Client: The target is a two-component regulator propeller domain-containing protein from Bacteroides, possibly just one domain of it: MNYYSITTFEGLPSNTVSAIKKDASGFIWFGTKVGLCRFDGCEVKTYPLLSEDDIWSIEELDNDTLLLGTVSGLKYFSRKANSTVKLDIPSTIVKSIRKTAESQFLVGTEAGLYLVVP

My starting binder is a nanobody, numbered sequentially along the chain: QVQLVESVGGLVQPGDSLRLSCAASGPFFSLYTMAWFRQVPGKEREFVSHITSSGSTKYADSVEGRFTISRDSAKRTVYLQMNTLAPEDTAAYYCAAVGATPLGPEEPRTYASWGQGTLVTVSS

Structure prediction before any mutation:
């Protein structure tokens, strides 16, 4: 059996990985207990902006924006600007994000379900 | 977080109308669901109405047909038109907001921000 592993030895910020999402450009995004990282097939890039975030879910909104479900709420993350904006919902764990239609997302939180239409 | 300020309520007679407004300050008003709740002393906050960012509305059964919620994006304001008021409508009215569309809008915990409340008294 052949397999490859990506761990803290390869640059993951934590071995606790709760979310994985491949974006349209082919990058693989990992949500970890201590932030977000991106894998291009060779290297892991970390995002210090998000190092305090325990990321449970990731969804791709468009060519620039990821939706990040965190223990303290939902964030929009701009890949080009390397910046976040927190969505104004109750500050609770966002465990799940599901795309339901073009530009429509169901977001599961401890405060209930929300429909997000960017 | 948005800050919410309700208009002054009032004392009215049964059958009267009253319009409440709630001014919102903060970014991204166009993305918010706005709601009204009310509370009688000793009871939990009760859902009255909401209006989503797309303009869809929902009303509690006890007020449907008598109350109308609306919004004005230019003024960053949500309104509650209350017609045919009755003594059972006496309560503190609260404006609430959340930056998404809740699928359980009747639950107070689904809202992120709240106004301080305004008293509406309908004499008996």
């Amino acid at each position: 059996m052949n397999y490859y592993s990506i761990t803290t030895f390869e640059g993951l910020p934590s071995n606790t990985v709760s979310a994985i999402k491949k974006d349209a450009s082919g990058f693989i995004w990992f949500g970890t207990k201590v932030g977000l990282c991106r894998f291009d097939g060779c290297e892991v890039k970390t995002y210090p902006l998000l190092s305090e975030d325990d990321i449970w879910s990731i969804e791709e909104l468009d060519n620039d924006t990821l939706l990040l479900g965190t223990v303290s709420g939902l964030k929009y993350f701009s890949r080009k600007a390397n910046s976040t904006v927190k969505l104004d919902i109750p500050s609770t764990i966002v465990k799940s994000i599901r795309k339901t239609a073009e530009s429509q997302f169901l977001v599961g939180t401890e405060a209930g379900l929300y429909l997000v239409v960017p | 977080q948005v800050q919410l300020v309700e208009s002054v309520g009032g004392l009215v007679q049964p059958g009267d109308s009253l319009r409440l407004s709630c001014a919102a300050s903060g970014p991204f008003f166009s993305l918010y669901t706005m709601a009204w709740f009310r509370q009688v002393p000793g009871k939990e906050r009760e859902f009255v109405s909401h209006i989503t960012s797309s303009g869809s509305t929902k009303y509690a059964d006890s007020v449907e047909g008598r109350f109308t919620i609306s919004r004005d994006s230019a003024k960053r304001t949500v309104y509650l038109q209350m017609n045919t008021l009755a003594p059972e409508d006496t309560a503190a009215y609260y404006c609430a907001a959340v930056g998404a569309t809740p699928l359980g809008p009747e639950e107070p915990r689904t809202y992120a921000s709240w106004g301080q409340g305004t008293l509406v008294t309908v004499s008996s």

Where does it sit?

Consultant: Mainly, its CDR3 runs along the target's L113–L115 strand and reaches the loop holding D88, I89 and P90. All structures and binding changes here are a model's predictions, not observations.

Client: True or false: the binder mutant Y32K+P102W would outperform the starting design.

Consultant: False, it is predicted to do far worse. In CDR1, Y32 hydrogen-bonds to and rests against target D88, while P102 in CDR3 lies on target Y114. The mutant has no reliable pose, and either mutation could be responsible.

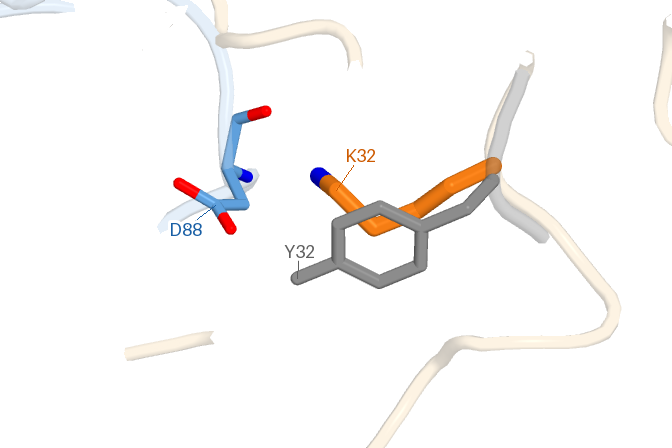
Y32K near target D88, overlaid on the earlier pose, with the old side chain gray, the new one orange and target residues blue. Throughout, dashed lines are the polar contacts of just the one model drawn; the text counts only contacts that most of the models share.

Client: Does Y32W lose affinity?

Consultant: Yes, the predicted loss is large, with no convincing pose. Tryptophan is aromatic too, but bulkier and without a hydroxyl, so it probably cannot reproduce tyrosine's fit against target D88.

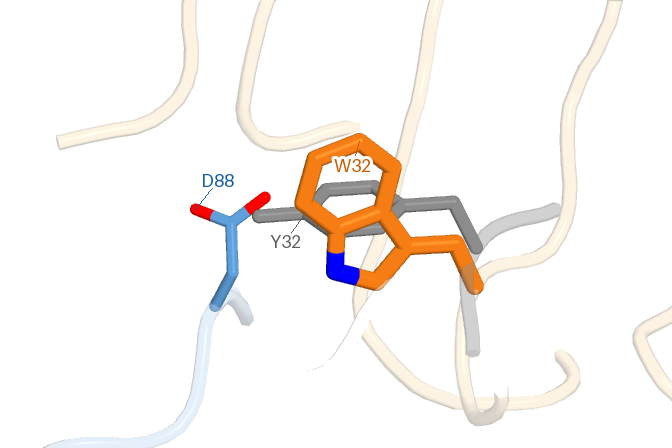
Y32W beside target D88.

Client: Where does R109Y+A112G land relative to the starting design?

Consultant: Far below it, by prediction. In CDR3, R109 hydrogen-bonds to the backbone of target E110 and touches target A111, while binder A112 nestles against target D88 and I89. The mutant cannot be placed confidently, and the two effects cannot be separated.

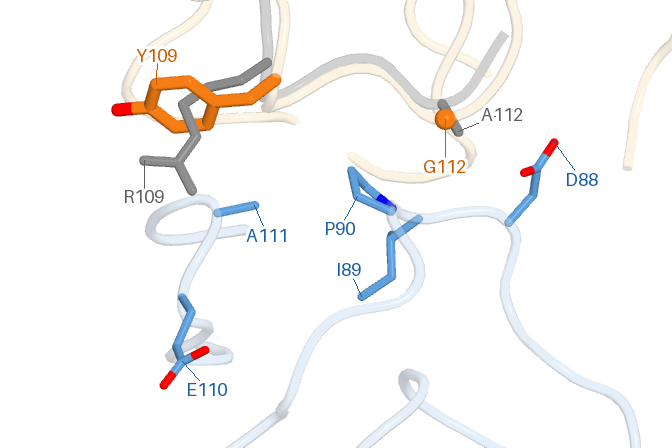
R109Y+A112G with target D88, I89, P90, E110 and A111.

Client: Would you keep A112Y or drop it?

Consultant: Drop it; predicted binding suffers badly, and no dependable pose emerges. Alanine's methyl group sits against target D88 and I89, where a ring probably has no room.

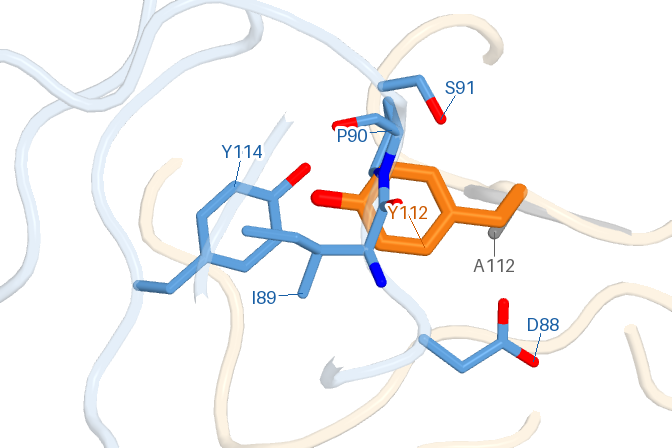
A112Y overlaid on the earlier pose, near target D88, I89 and P90.

Client: Before I order T110E+Y111W, does it hurt binding?

Consultant: Yes, severely, in the prediction. Binder T110 lies against target Y114 and hydrogen-bonds to it through its own backbone, while neighboring Y111 only grazes target P90. The new charge or the larger ring might interfere, but the mutant's pose is too uncertain to tell.

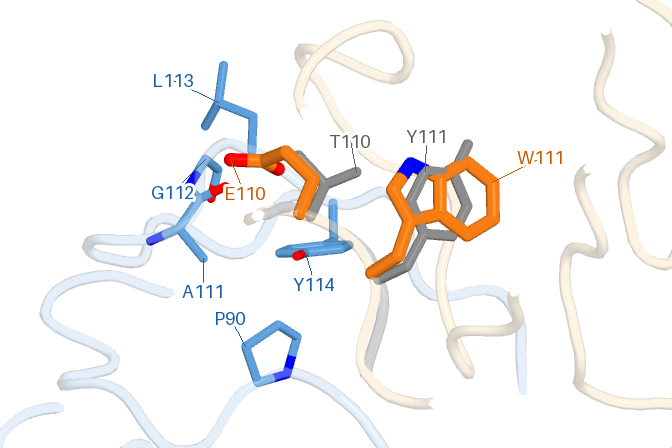
T110E+Y111W overlaid on the earlier pose, near target P90 and Y114.

Client: If Y111R were built, would it beat the starting design?

Consultant: Probably not; it is predicted to fall far short, with no trustworthy pose. Losing a faint contact with target P90 hardly explains that. The tyrosine may instead support CDR3's shape.

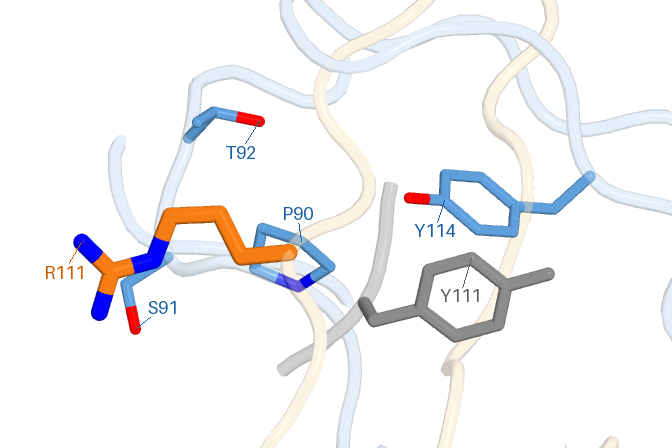
Y111R overlaid on the earlier pose, near target P90, S91, T92 and Y114.

Client: True or false: R109G would outperform the starting design.

Consultant: True, it is predicted to bind better and becomes the best design so far. Arginine's hydrogen bond to target E110 disappears, and glycine merely brushes target P90, A111 and Y114. Those contacts don't explain the gain; perhaps glycine's flexible backbone lets the loop settle more comfortably.

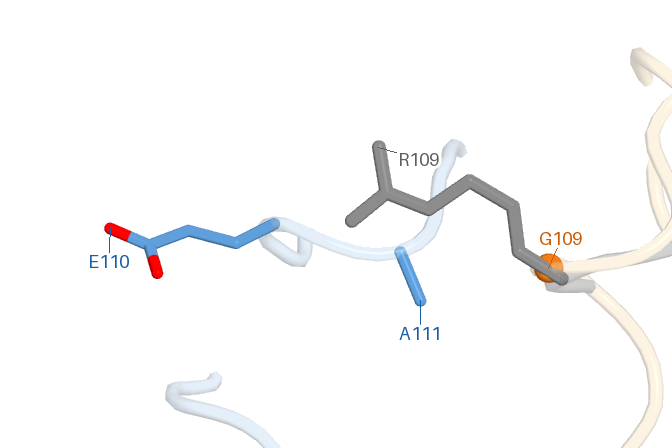
R109G beside target E110 and A111.

Client: Does adding T101I+T110Q to that lose affinity?

Consultant: No, it gains predicted affinity, so the best design so far now carries both mutations plus R109G. In CDR3, I101 keeps threonine's backbone hydrogen bond with target L115 and adds hydrophobic packing against that leucine. Q110 keeps both contacts with target Y114 and adds a hydrogen bond to the backbone of target L113. Binder L103 also comes to rest on Y114. Either mutation, or both, could supply the gain.

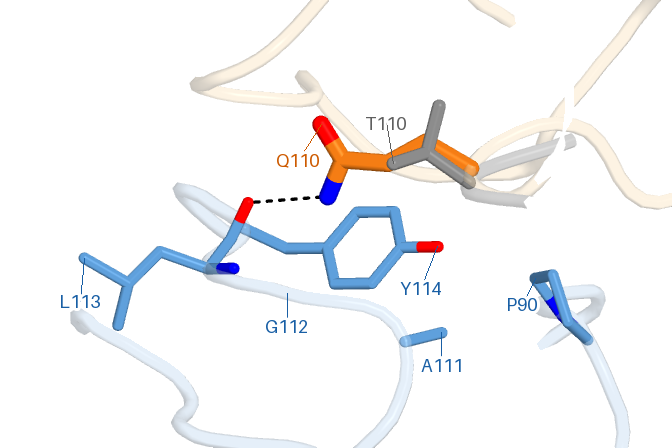
T110Q with target P90, A111, G112, L113 and Y114.

Client: Where does I101M land relative to the best design so far?

Consultant: Below it, in predicted binding. Methionine keeps the backbone bond and the packing with target L115, so the contacts offer no explanation. Isoleucine, branched close to the backbone, may better hold the extended shape needed to pair with a strand.

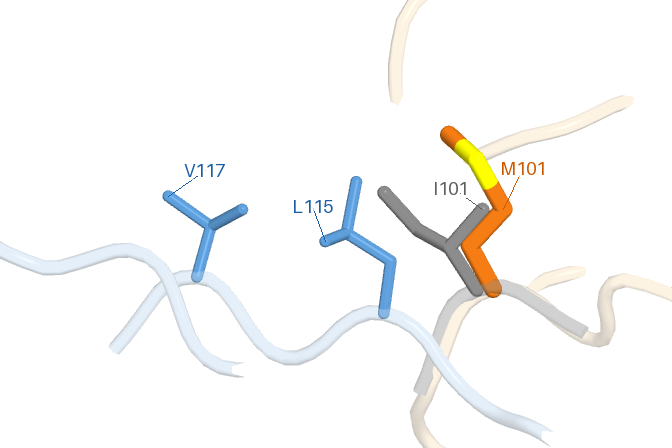
I101M beside target L115 and V117.

Client: Would you keep Q110L or drop it?

Consultant: Either way; predicted binding barely shifts, so Q110 stays. Leucine keeps the backbone bond to target Y114 but loses the packing there and the bond to target L113, while binder L103 gains contact with target L115. Glutamine's extra hydrogen bond therefore looks dispensable.

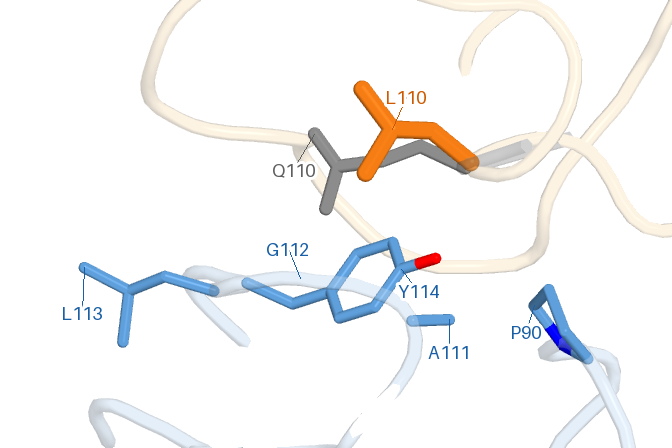
Q110L near target L113 and Y114.

Client: Before I order I101F, does it hurt binding?

Consultant: Yes, predicted binding suffers. Phenylalanine preserves both interactions with target L115 and even reaches target V117. As with methionine, isoleucine's compact, branched shape seems to matter more than reach.

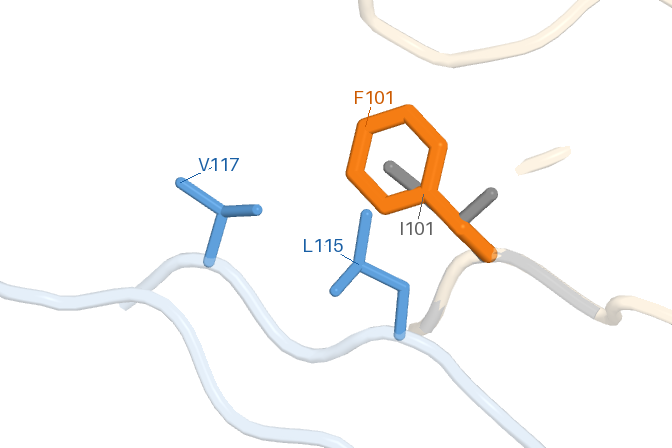
I101F beside target L115 and V117.

Client: Would G99P+G109P, if built, beat the best design so far?

Consultant: Probably not; it is predicted to fall far short and has no reliable pose. G99 in CDR3 shares a backbone hydrogen bond with target D88, whereas G109 makes only glancing contacts. Proline restricts the backbone and lacks an amide hydrogen, which could cause trouble at either position.

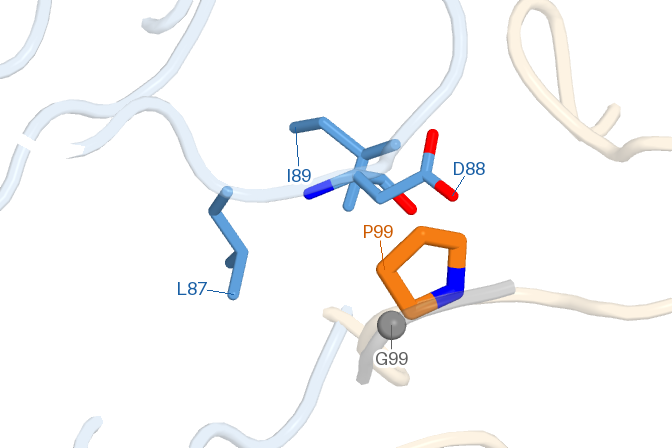
G99P overlaid on the earlier pose, near target L87, D88 and I89.

Client: True or false: Q110G would outperform the best design so far.

Consultant: False, it is expected to underperform. The backbone bond to target Y114 survives, but the packing there and the bond to target L113 go. Unlike with leucine, binder L103 also loses its contact with Y114. A side chain here may help organize the loop around that ring.

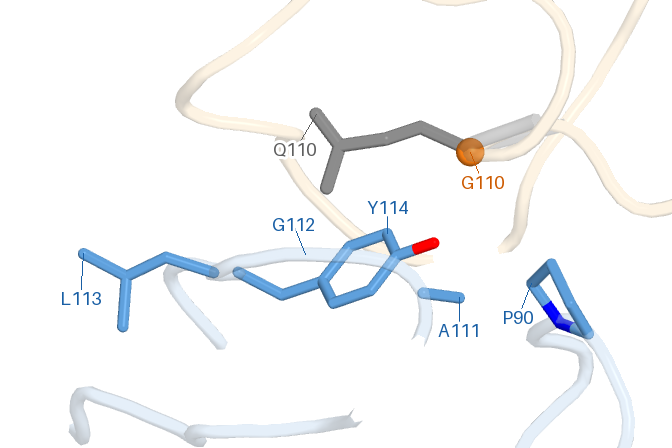
Q110G near target L113 and Y114.

Client: Does G99L+G104A lose affinity?

Consultant: Yes, the computed loss is large, and the pose is uncertain. G99 bonds to the backbone of target D88, and G104, further along CDR3, skims target L113. Added side chains could crowd the interface or strain the loop, but neither mutation is isolated.

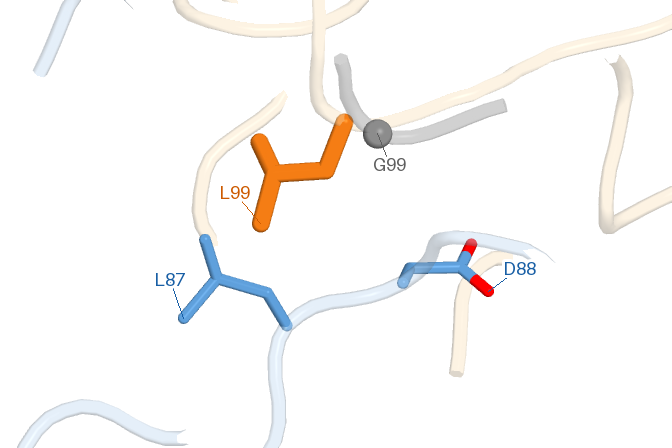
G99L beside target L87 and D88.

Client: Where does A100S+P102N land?

Consultant: Far below the best design so far in predicted binding, without a convincing pose. Binder A100 and P102 both press against target Y114. Polar replacements plausibly suit that ring less well, and removing proline may loosen the loop, though each mutation's share is unknown.

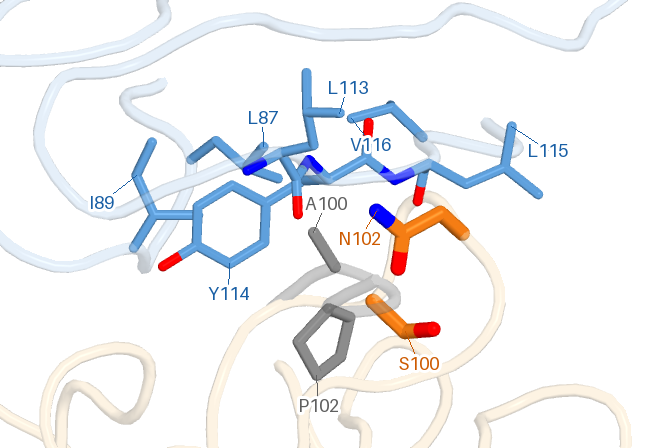
A100S+P102N overlaid on the earlier pose, near target I89, L113, Y114 and L115.

Client: Would you keep A112D or drop it?

Consultant: Drop it; predicted binding falls sharply, with no dependable pose. Binder A112 now touches target D88, I89 and P90. Aspartate would bring negative charge near D88 and, like tyrosine, probably overfills the space.

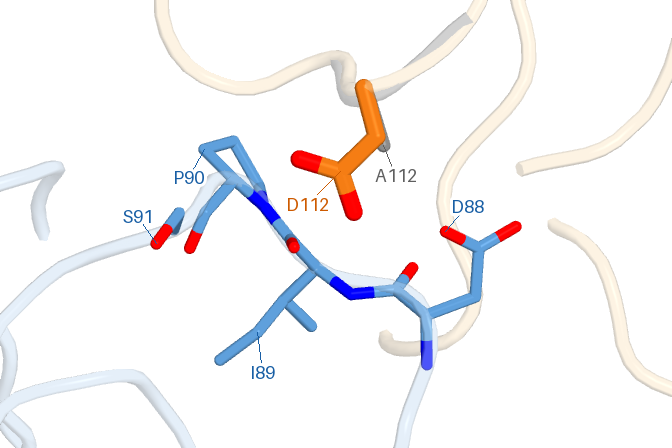
A112D overlaid on the earlier pose, near target D88, I89, P90 and S91.

Client: Before I order Y111G, does it hurt binding?

Consultant: Yes, the predicted damage is large. Where tyrosine grazed target P90, glycine forms a backbone hydrogen bond with target D88, but the whole nanobody shifts. Binder P27 now meets target A81, and binder F28 meets target Y76 and F77. Meanwhile, binder Y32 loses its hold on D88 and binder V98 leaves target I89. Together with the arginine mutant, this suggests Y111 helps maintain the binding arrangement despite making little contact itself.

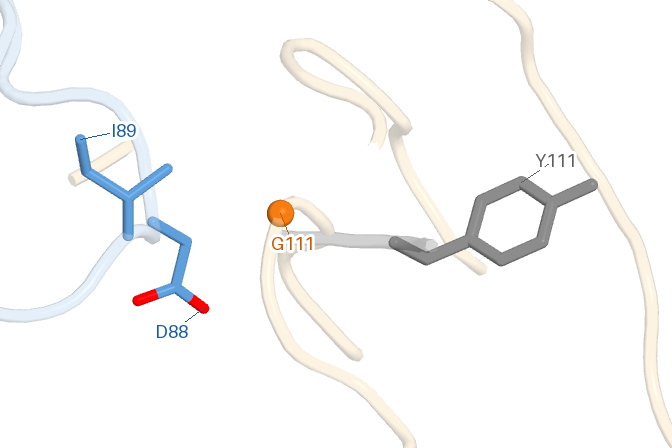
Y111G near target D88 and I89, with the old binder overlaid on the new pose.

Client: Which design comes out best overall?

Consultant: T101I+R109G+T110Q, which has a confidently modelled interface and is predicted to bind far better than the start: QVQLVESVGGLVQPGDSLRLSCAASGPFFSLYTMAWFRQVPGKEREFVSHITSSGSTKYADSVEGRFTISRDSAKRTVYLQMNTLAPEDTAAYYCAAVGAIPLGPEEPGQYASWGQGTLVTVSS

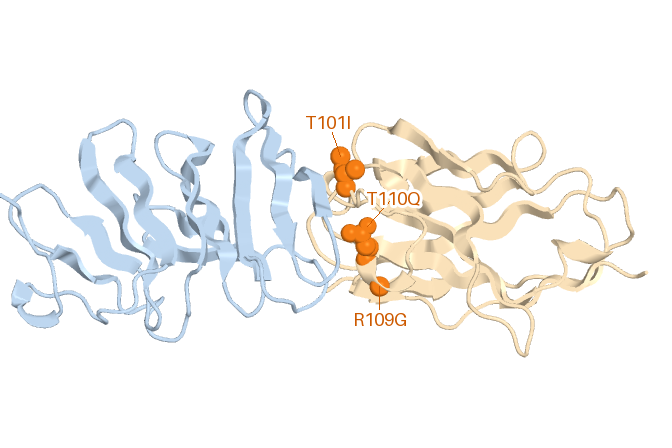
The final complex, with the target pale blue, the binder pale orange and the side chains that differ from the start as orange spheres.

Client: So what does this target want from a binder?

Consultant: The predictions favor a CDR3 that pairs backbone to backbone with the target: binder G99 with D88, I101 with L115, and L103 with L113. Target Y114 is the hub for packing, met by binder A100, P102, L103 and Q110. At the target's D88–P90 loop, binder Y32 supplies a hydrogen bond, while V98 and A112 supply nonpolar contact.

On the binder, they favor isoleucine over methionine or phenylalanine at 101, glycine over arginine at 109, and glutamine or leucine over glycine at 110. They also favor keeping tyrosine at 32 and 111, and avoiding bulk or negative charge at 112. Changes to G99, A100, P102 and G104 score poorly but appear only in double mutants, so the case for preserving each is less certain.